# Fitting a Minibinder to a GFA Family Protein

A tyrosine on one strand of the target, a GFA family protein from an unclassified Novosphingobium, presented its ring to the tip of a 64-residue helical minibinder. Around it lay leucines, prolines and other tyrosines, a largely nonpolar surface with polar groups at its edges.

Target sequence, possibly a single domain of the protein: MATARCSCGQLSLEVEGEPVLNALCHCSDCRRRTGSAFGWQAYFLEAQVSPPSGQSKARSVPVAEPQTRHFCTECGTTLWWTQGLGPGLIGVPGGAFEANALEEPNASYRDENRCSWLSIPGGWTVYP

Starting binder: GFGFLKGMTEEQLKEFVSKIVKHAMKYLPDKELDEFQREMKRLSDKEKLKTALEKMQEALNAQN

The predicted pose of the binder on its target:
Amino acid sequence: MATARCSCGQLSLEVEGEPVLNALCHCSDCRRRTGSAFGWQAYFLEAQVSPPSGQSKARSVPVAEPQTRHFCTECGTTLWWTQGLGPGLIGVPGGAFEANALEEPNASYRDENRCSWLSIPGGWTVYP
Amino acid sequence: GFGFLKGMTEEQLKEFVSKIVKHAMKYLPDKELDEFQREMKRLSDKEKLKTALEKMQEALNAQN
Repeated sequence: MATARCSCGQLSLEVEGEPVLNALCHCSDCRRRTGSAFGWQAYFLEAQVSPPSGQSKARSVPVAEPQTRHFCTECGTTLWWTQGLGPGLIGVPGGAFEANALEEPNASYRDENRCSWLSIPGGWTVYP
Repeated sequence: GFGFLKGMTEEQLKEFVSKIVKHAMKYLPDKELDEFQREMKRLSDKEKLKTALEKMQEALNAQN
């Protein structure tokens, strides 16, 4: 059992078990939405995720892959997202967990967009 | 979101879907797993994936 929290701590989400996906994405949207060199994305089945605690709002966003982002009403941290495609998978930023609460990511997506100063550890699967 | 699937070959999409379905077997009863697998299989077909993404974008635009 691990807990993801927003920046101010009032919004939280508990997950059970391992994520279905645990990866970095280097697309422009991920860099812009996070203000970081990549988006660390951990996906869980709905069955793995407990109902959130705290106050959130949802916003459907018109990006290249449309999604609904759920964010803290107090600090604005996006703590999870859903997409209309496929069965109920919940995306959670890996950085919202305590250090080492999740296993190391094992994939790098949209890697052709990766900042030139970053290196991907050996053993990860790399996708363009 | 699932935008990262855009760069995958059809073979990679099938492998991706297979991994997710295998993981879901740990958490979903058989009835829910069958439905989950059907929905996931749609993502492994590049033409169906493209169509599904276009429909989502159209629905989102129509909200305005």

All structures and changes in binding described here came from computer prediction, and none was measured in a laboratory.

In the starting model, the binder's Gly1, Phe2 and Phe4 gathered around that tyrosine, the target's Tyr43. The binder's second helix ran past the target's Val20, Leu21 and Leu45, while its third and fourth helices met the target loop carrying Leu85 and Pro87. Each round altered the parent sequence, meaning the best design up to that point, and was compared with it. All substitutions were in the binder.

## The surface around the target's Leu85 and Leu45

Round 1 made the substitution Ala52Phe in the fourth helix, where the alanine only grazed the target's Leu85. The variant came out behind in the prediction. It could not be placed on the target with confidence, so its contacts were unknown. A phenyl ring may have needed more room than the methyl group had occupied.

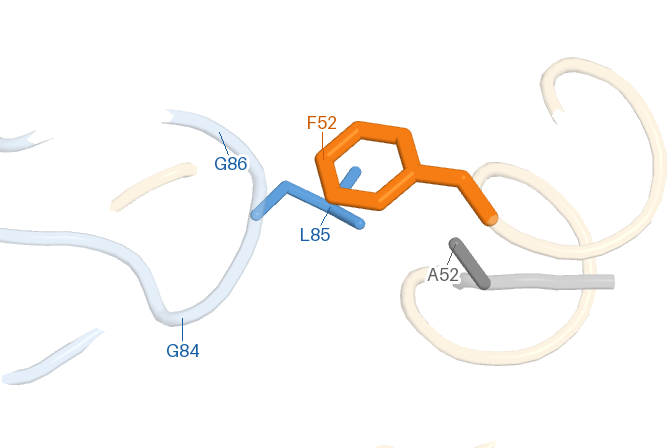
Ala52Phe, laid onto the parent's pose near the target's Gly84, Leu85 and Gly86, with the old side chain gray, the new one orange and target residues blue. Here and below, any dashes link polar atoms that lie close in one sampled model; the text goes by what most predictions agree on, which may be fewer bonds.

Round 2 combined Phe2Tyr with Leu49Tyr. Phe2, in the N-terminal loop, lay against the target's Tyr43, Glu65, Gln83, Leu85 and Leu89, and its backbone formed a hydrogen bond with Glu65. Leu49, in the fourth helix, just reached the target's Leu85. Predicted binding was weaker, and no reliable pose emerged. Either tyrosine could have brought a hydroxyl into nonpolar surroundings, but their effects could not be separated.

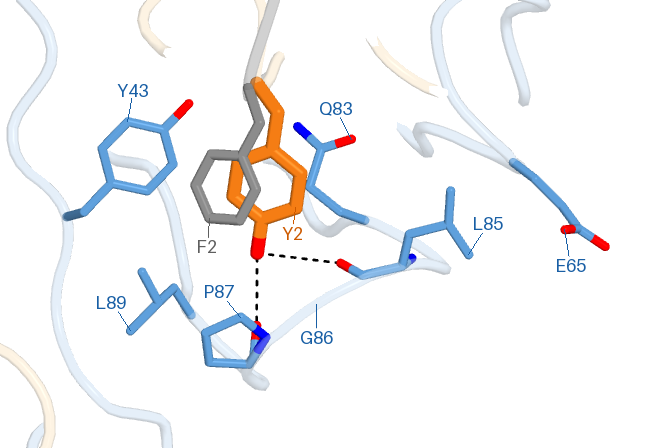
Phe2Tyr among target residues including Tyr43, Gln83, Leu85 and Leu89.

In round 3, Leu28Gln replaced a loop residue that brushed the target's Ala47. Computed binding went down, and the complex was modelled without confidence. So slight a contact hardly explained the result; perhaps the leucine helped hold the binder's own helices together.

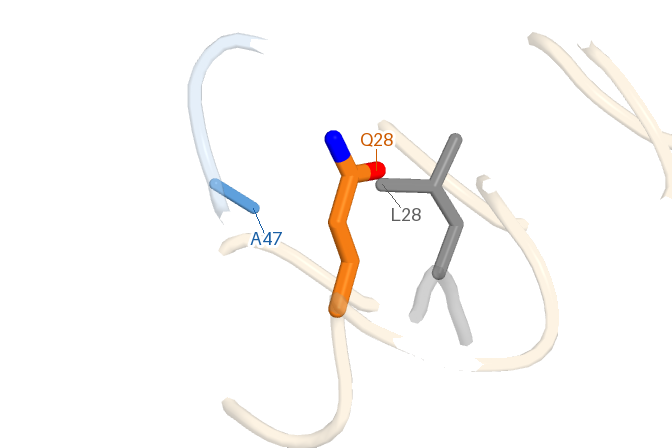
Leu28Gln beside the target's Ala47.

Round 4 tested Phe36Leu in the third helix, where the ring rested on the target's Leu45, Pro87 and Leu89. The substitution was predicted to be damaging and left the binder's position uncertain. Leucine kept the nonpolar character but may have been too small to fill the same space.

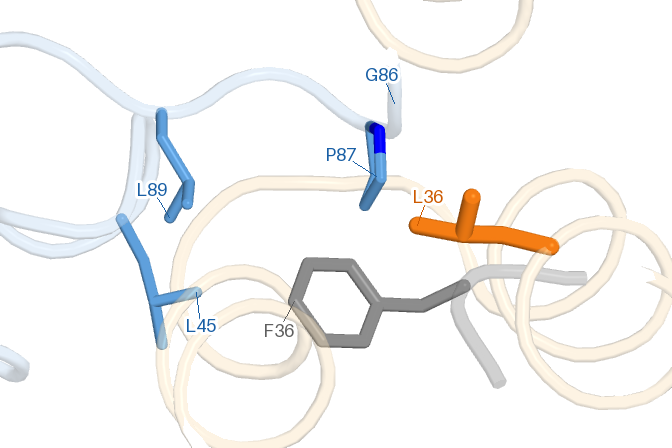
Phe36Leu, laid onto the parent's pose near the target's Leu45, Pro87 and Leu89.

Round 5 tried Phe36Lys, exchanging that same ring, with its leucine and proline contacts, for a flexible, charged chain. This variant was predicted to bind worse, again without a dependable pose. Together, the two replacements suggested a need for a broad nonpolar group here, whether for the interface or for the binder's fold.

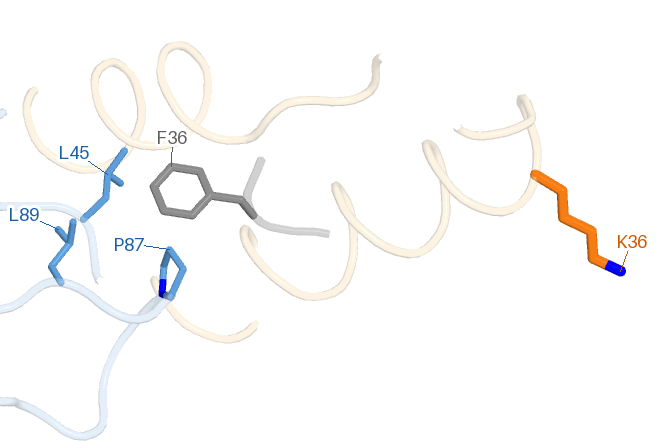
Phe36Lys, laid onto the parent's pose near the target's Leu45, Pro87 and Leu89.

Round 6 introduced Asp45Pro at the start of the fourth helix, where the aspartate had no lasting contact with the target. The variant came out ahead in the prediction and became the parent sequence. Proline made no lasting contact either, but the binder shifted on the target. Its Phe2 gained the target's Leu21 and Gly86, and its Gln12 moved from Tyr127 to Pro128. The binder's Ile20 left the target's Val20, and its His23 lost a hydrogen bond to the backbone of Glu18. Proline restricts the backbone and often suits the first turn of a helix, so it may have acted through the binder's shape.

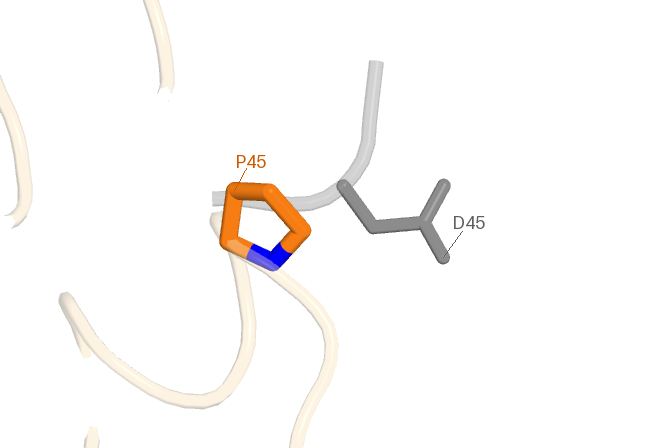
Asp45Pro, with no target residue close enough to be drawn.

## The second helix and the target's Val20

Round 7 paired Glu11Lys with His23Gln, both in the second helix. Glu11 had no persistent partner on the target, while His23 leaned on the target's Val20. Computed binding went up, and both substitutions were carried forward. Lys11 also stayed clear of the target, whereas Gln23 kept the contact with Val20 and added a hydrogen bond to its backbone. Elsewhere, the binder's Lys50 met the target's Pro87. A flexible amide plausibly reached the backbone more easily than a histidine ring, although the charge reversal at position 11 could also have contributed.

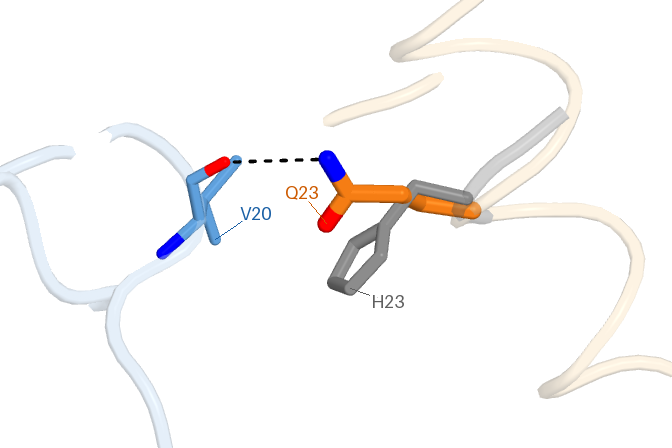
His23Gln beside the target's Val20.

Round 8 made Gln23His and Lys50Phe together. The glutamine had been touching and hydrogen bonding to the target's Val20, and the lysine, in the fourth helix, lay on the target's Pro87. The pair was predicted to bind worse, so the parent sequence stood. His23 touched Glu18 and Val20 without the backbone hydrogen bond, and Phe50 still lay on Pro87. The binder's Lys19 gained contact with the target's Thr125, and its Lys26 formed a salt bridge with Glu18. The result fitted a useful role for the glutamine's hydrogen bond, but Phe50 might equally have been responsible.

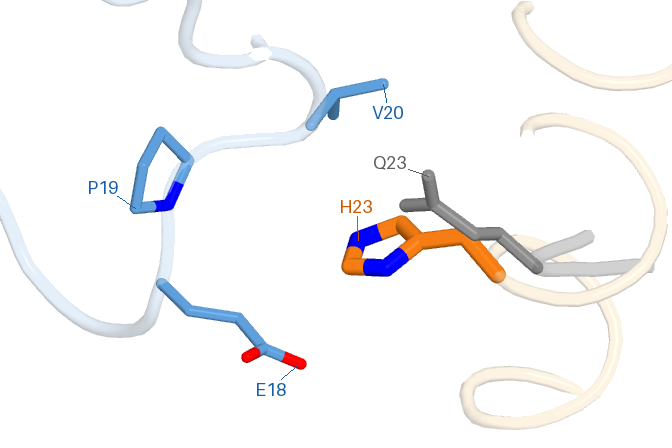
Gln23His near the target's Glu18, Pro19 and Val20.

## The N-terminal segment and the target's Tyr43

In round 9, Gly7Gln added a side chain to the first helix, where the glycine skimmed the target's Arg110 and Pro128. The substitution was predicted to be tolerated, with binding about the same, and it was not kept. Gln7 settled against Arg110. This edge of the site apparently had room for a side chain but offered little in return.

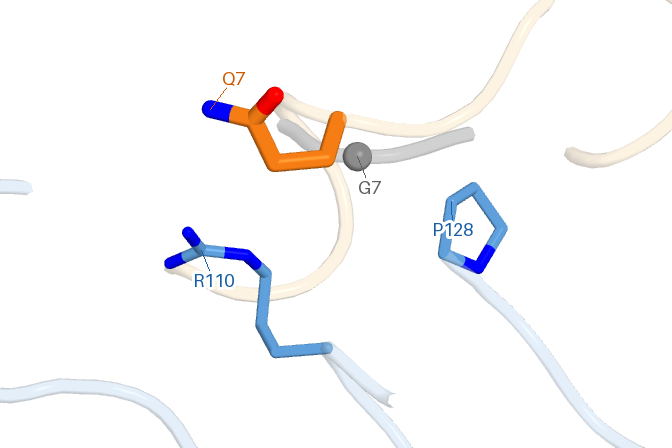
Gly7Gln near the target's Arg110 and Pro128.

Round 10 brought Gly3Glu to the same helix, at a glycine that lightly touched the target's Glu65. Predicted binding was much weaker. Glu3 lay against the target's Ala64 and hydrogen bonded to the backbone of Ala64 and Glu65, while the binder's Phe16 lost the target's Tyr109. The new bonds may have been outweighed by placing a negative charge near Glu65, or by losing a backbone conformation that glycine allowed.

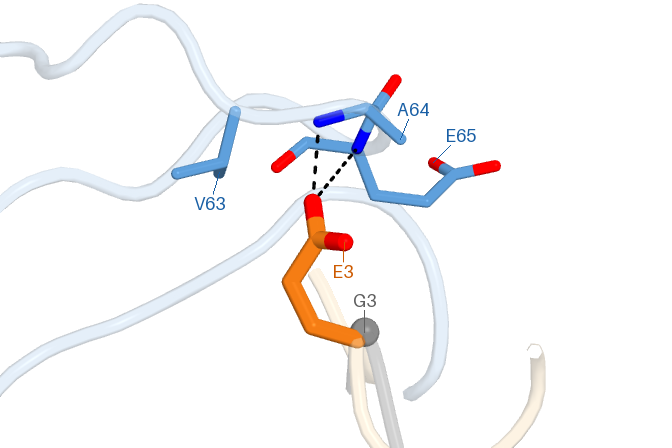
Gly3Glu beside the target's Val63, Ala64 and Glu65.

Round 11 examined Phe4Tyr, adding a hydroxyl to a ring that rested on the target's Tyr109. The variant came out far behind in the prediction and had no trustworthy pose. A hydroxyl takes up space and is costly to bury without a suitable partner, and either effect could have disturbed this aromatic contact.

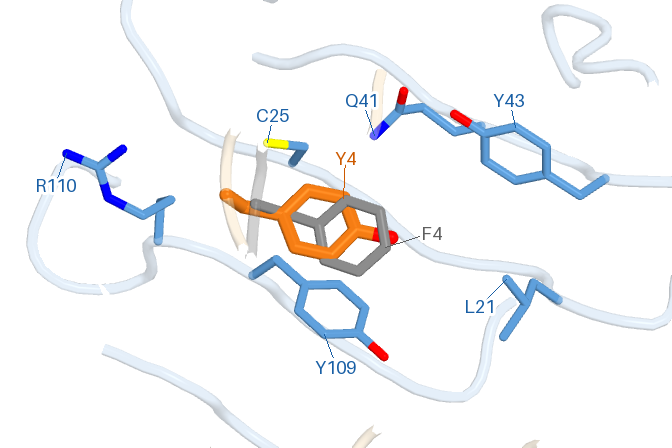
Phe4Tyr among target residues including Leu21, Tyr43 and Tyr109.

Round 12 turned to Phe2His. By then the phenylalanine was surrounded by the target's Leu21, Tyr43, Gln83, Leu85, Gly86 and Leu89. Computed binding went down sharply. The binder shifted, and His2 sat elsewhere, touching the target's Gln67 and hydrogen bonding to Asp29 and Arg69. The binder's Phe4 and Leu5 moved onto Tyr43 and its Met8 switched from Tyr127 to Tyr109, while its Gln12 lost Pro128 and its Phe16 lost Tyr109. The mostly hydrophobic pocket seemed to need a nonpolar ring, a reading also consistent with the earlier variant containing Tyr2.

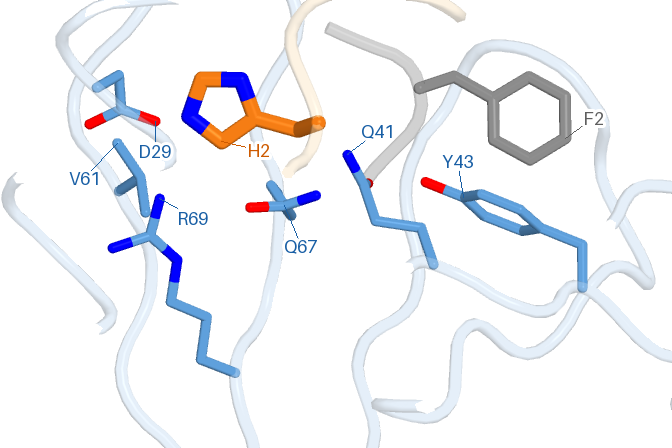
Phe2His, with the old binder laid onto the new pose, near target residues including Asp29, Tyr43, Gln67 and Arg69.

## The target's Ala47 and the flanking nonpolar patches

Round 13 shortened a side chain in the fourth helix through Gln57Asn. The glutamine had started out on the target's Pro66, but at this stage it touched Ala47 and hydrogen bonded to the backbone of Glu46 and Ala47. Predicted binding was stronger, and the variant became the parent sequence. Asn57 kept those hydrogen bonds, added one to the backbone of the target's Gly88 and lay against Leu45. The binder's Leu53 gained the target's Pro87, and its Lys6 came against Arg110 despite their like charges. The shorter amide probably fitted better between the two stretches of target backbone.

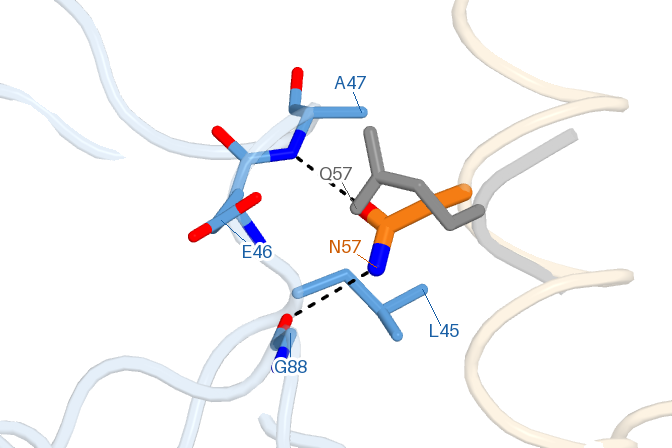
Gln57Asn among the target's Leu45, Glu46, Ala47 and Gly88.

Round 14 made Phe16Tyr in the second helix, where the ring contacted the target's Leu21, Tyr109 and Tyr127. The substitution was predicted to be severely damaging. Tyr16 retained these neighbors and even hydrogen bonded to Tyr109, but the newly gained contacts of the binder's Lys6 and Leu53 disappeared. Accommodating the hydroxyl may have nudged the binder out of its best fit, although the local contacts did not explain so large a drop.

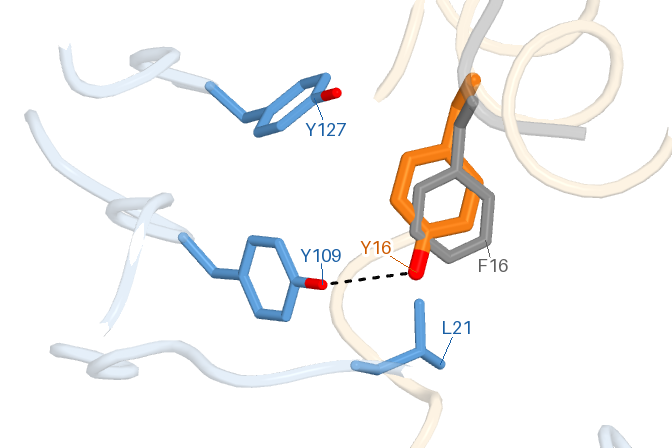
Phe16Tyr against the target's Leu21, Tyr109 and Tyr127.

Round 15 joined Met56Ile to Asn57Gln. Both old residues touched the target's Leu45, and the asparagine also bonded to the backbone of Glu46, Ala47 and Gly88. The variant was predicted to bind far worse and could not be positioned reliably. Returning to glutamine presumably gave up the advantage of round 13. Yet the earlier parent with Gln57 had held a defined pose and differed from this variant only at position 56. Isoleucine, branched close to the backbone, therefore seemed a poor stand-in for the flexible methionine.

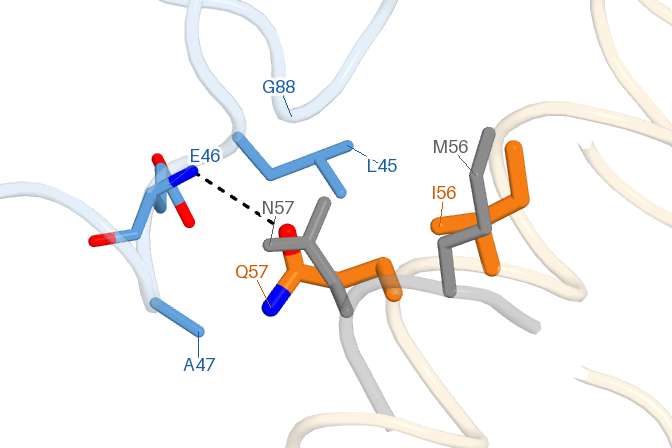
Asn57Gln and Met56Ile near the target's Leu45, Glu46, Ala47 and Gly88.

In round 16, Asn57Ile alone replaced the amide that linked the target's Glu46, Ala47 and Gly88 beside Leu45. Computed binding went down steeply, and no convincing pose remained. Isoleucine has no side-chain group able to make those hydrogen bonds. The position thus appeared to favor an amide, with asparagine the better length.

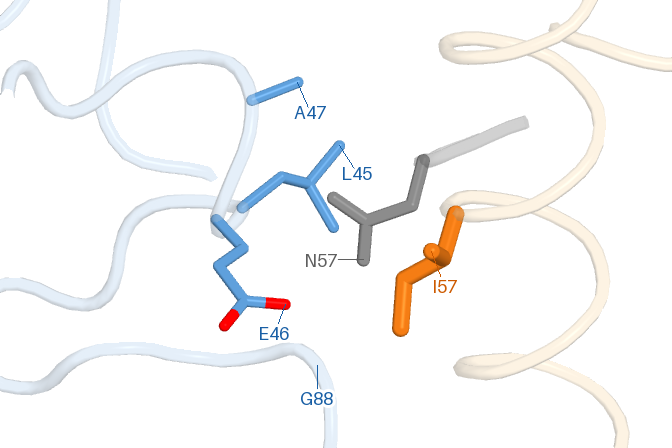
Asn57Ile near the target's Leu45, Glu46, Ala47 and Gly88.

Round 17 made Leu5Ser in the first helix, where the leucine lay on the target's Leu85. The variant came out behind in the prediction. Ser5 held no steady contact, and the binder shifted: its Gly1 lost a hydrogen bond to the target's Tyr43, its Phe2 lost Leu21 and Gln83, and its Phe4 moved against Tyr43, Gln83 and Leu89. The leucine had probably helped keep the N-terminal segment seated, a task for which serine was too small and polar.

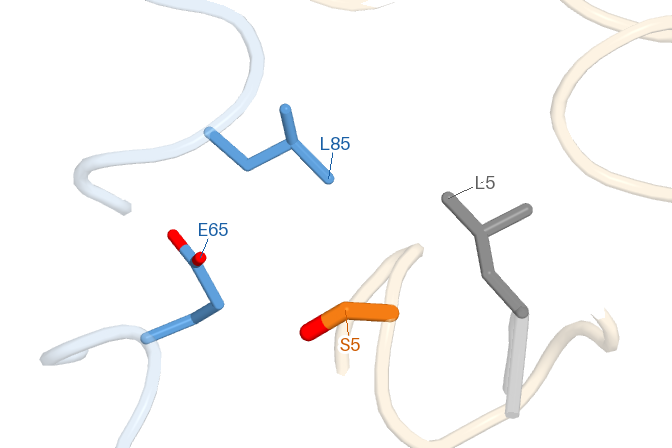
Leu5Ser near the target's Glu65 and Leu85.

## What the target wants from a binder

The best design overall was the parent sequence from round 13, carrying Glu11Lys, His23Gln, Asp45Pro and Gln57Asn. It was predicted to bind far better than the starting design, and its interface was modelled with confidence.

Final binder: GFGFLKGMTEKQLKEFVSKIVKQAMKYLPDKELDEFQREMKRLSPKEKLKTALEKMNEALNAQN

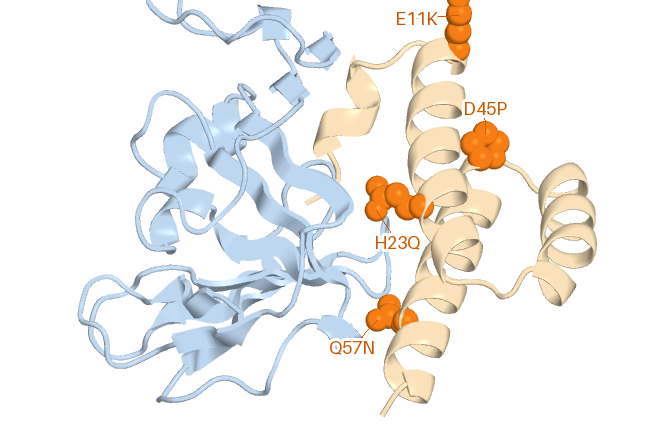
The final complex, with the target pale blue, the binder pale orange and side chains that differ from the start shown as orange spheres.

The predictions favored a nonpolar center. The binder's Phe2 filled the pocket around the target's Tyr43, Leu85 and Leu89, while Phe4 and Phe16 met Tyr109, with Phe16 also reaching Leu21 and Tyr127. The binder's Leu5, Leu53 and Met56 covered the target's Leu85, Pro87 and Leu45, respectively.

At the edges, the predictions favored amides that reached the target's backbone: asparagine at binder position 57 for Glu46, Ala47 and Gly88 and, less certainly, glutamine at 23 for Val20. They also favored keeping Gly3, Pro45, Leu28, Phe36 and Ala52 in the binder, although none of these made a steady contact in the final interface.

The changes to avoid, by these predictions, were polar rings in place of the interface phenylalanines, an acid at binder position 3, a small polar residue at 5 and isoleucine at 56 or 57. A new hydrogen bond was no guarantee of progress, since Glu3, His2 and Tyr16 each bonded to the target while predicted binding fell sharply.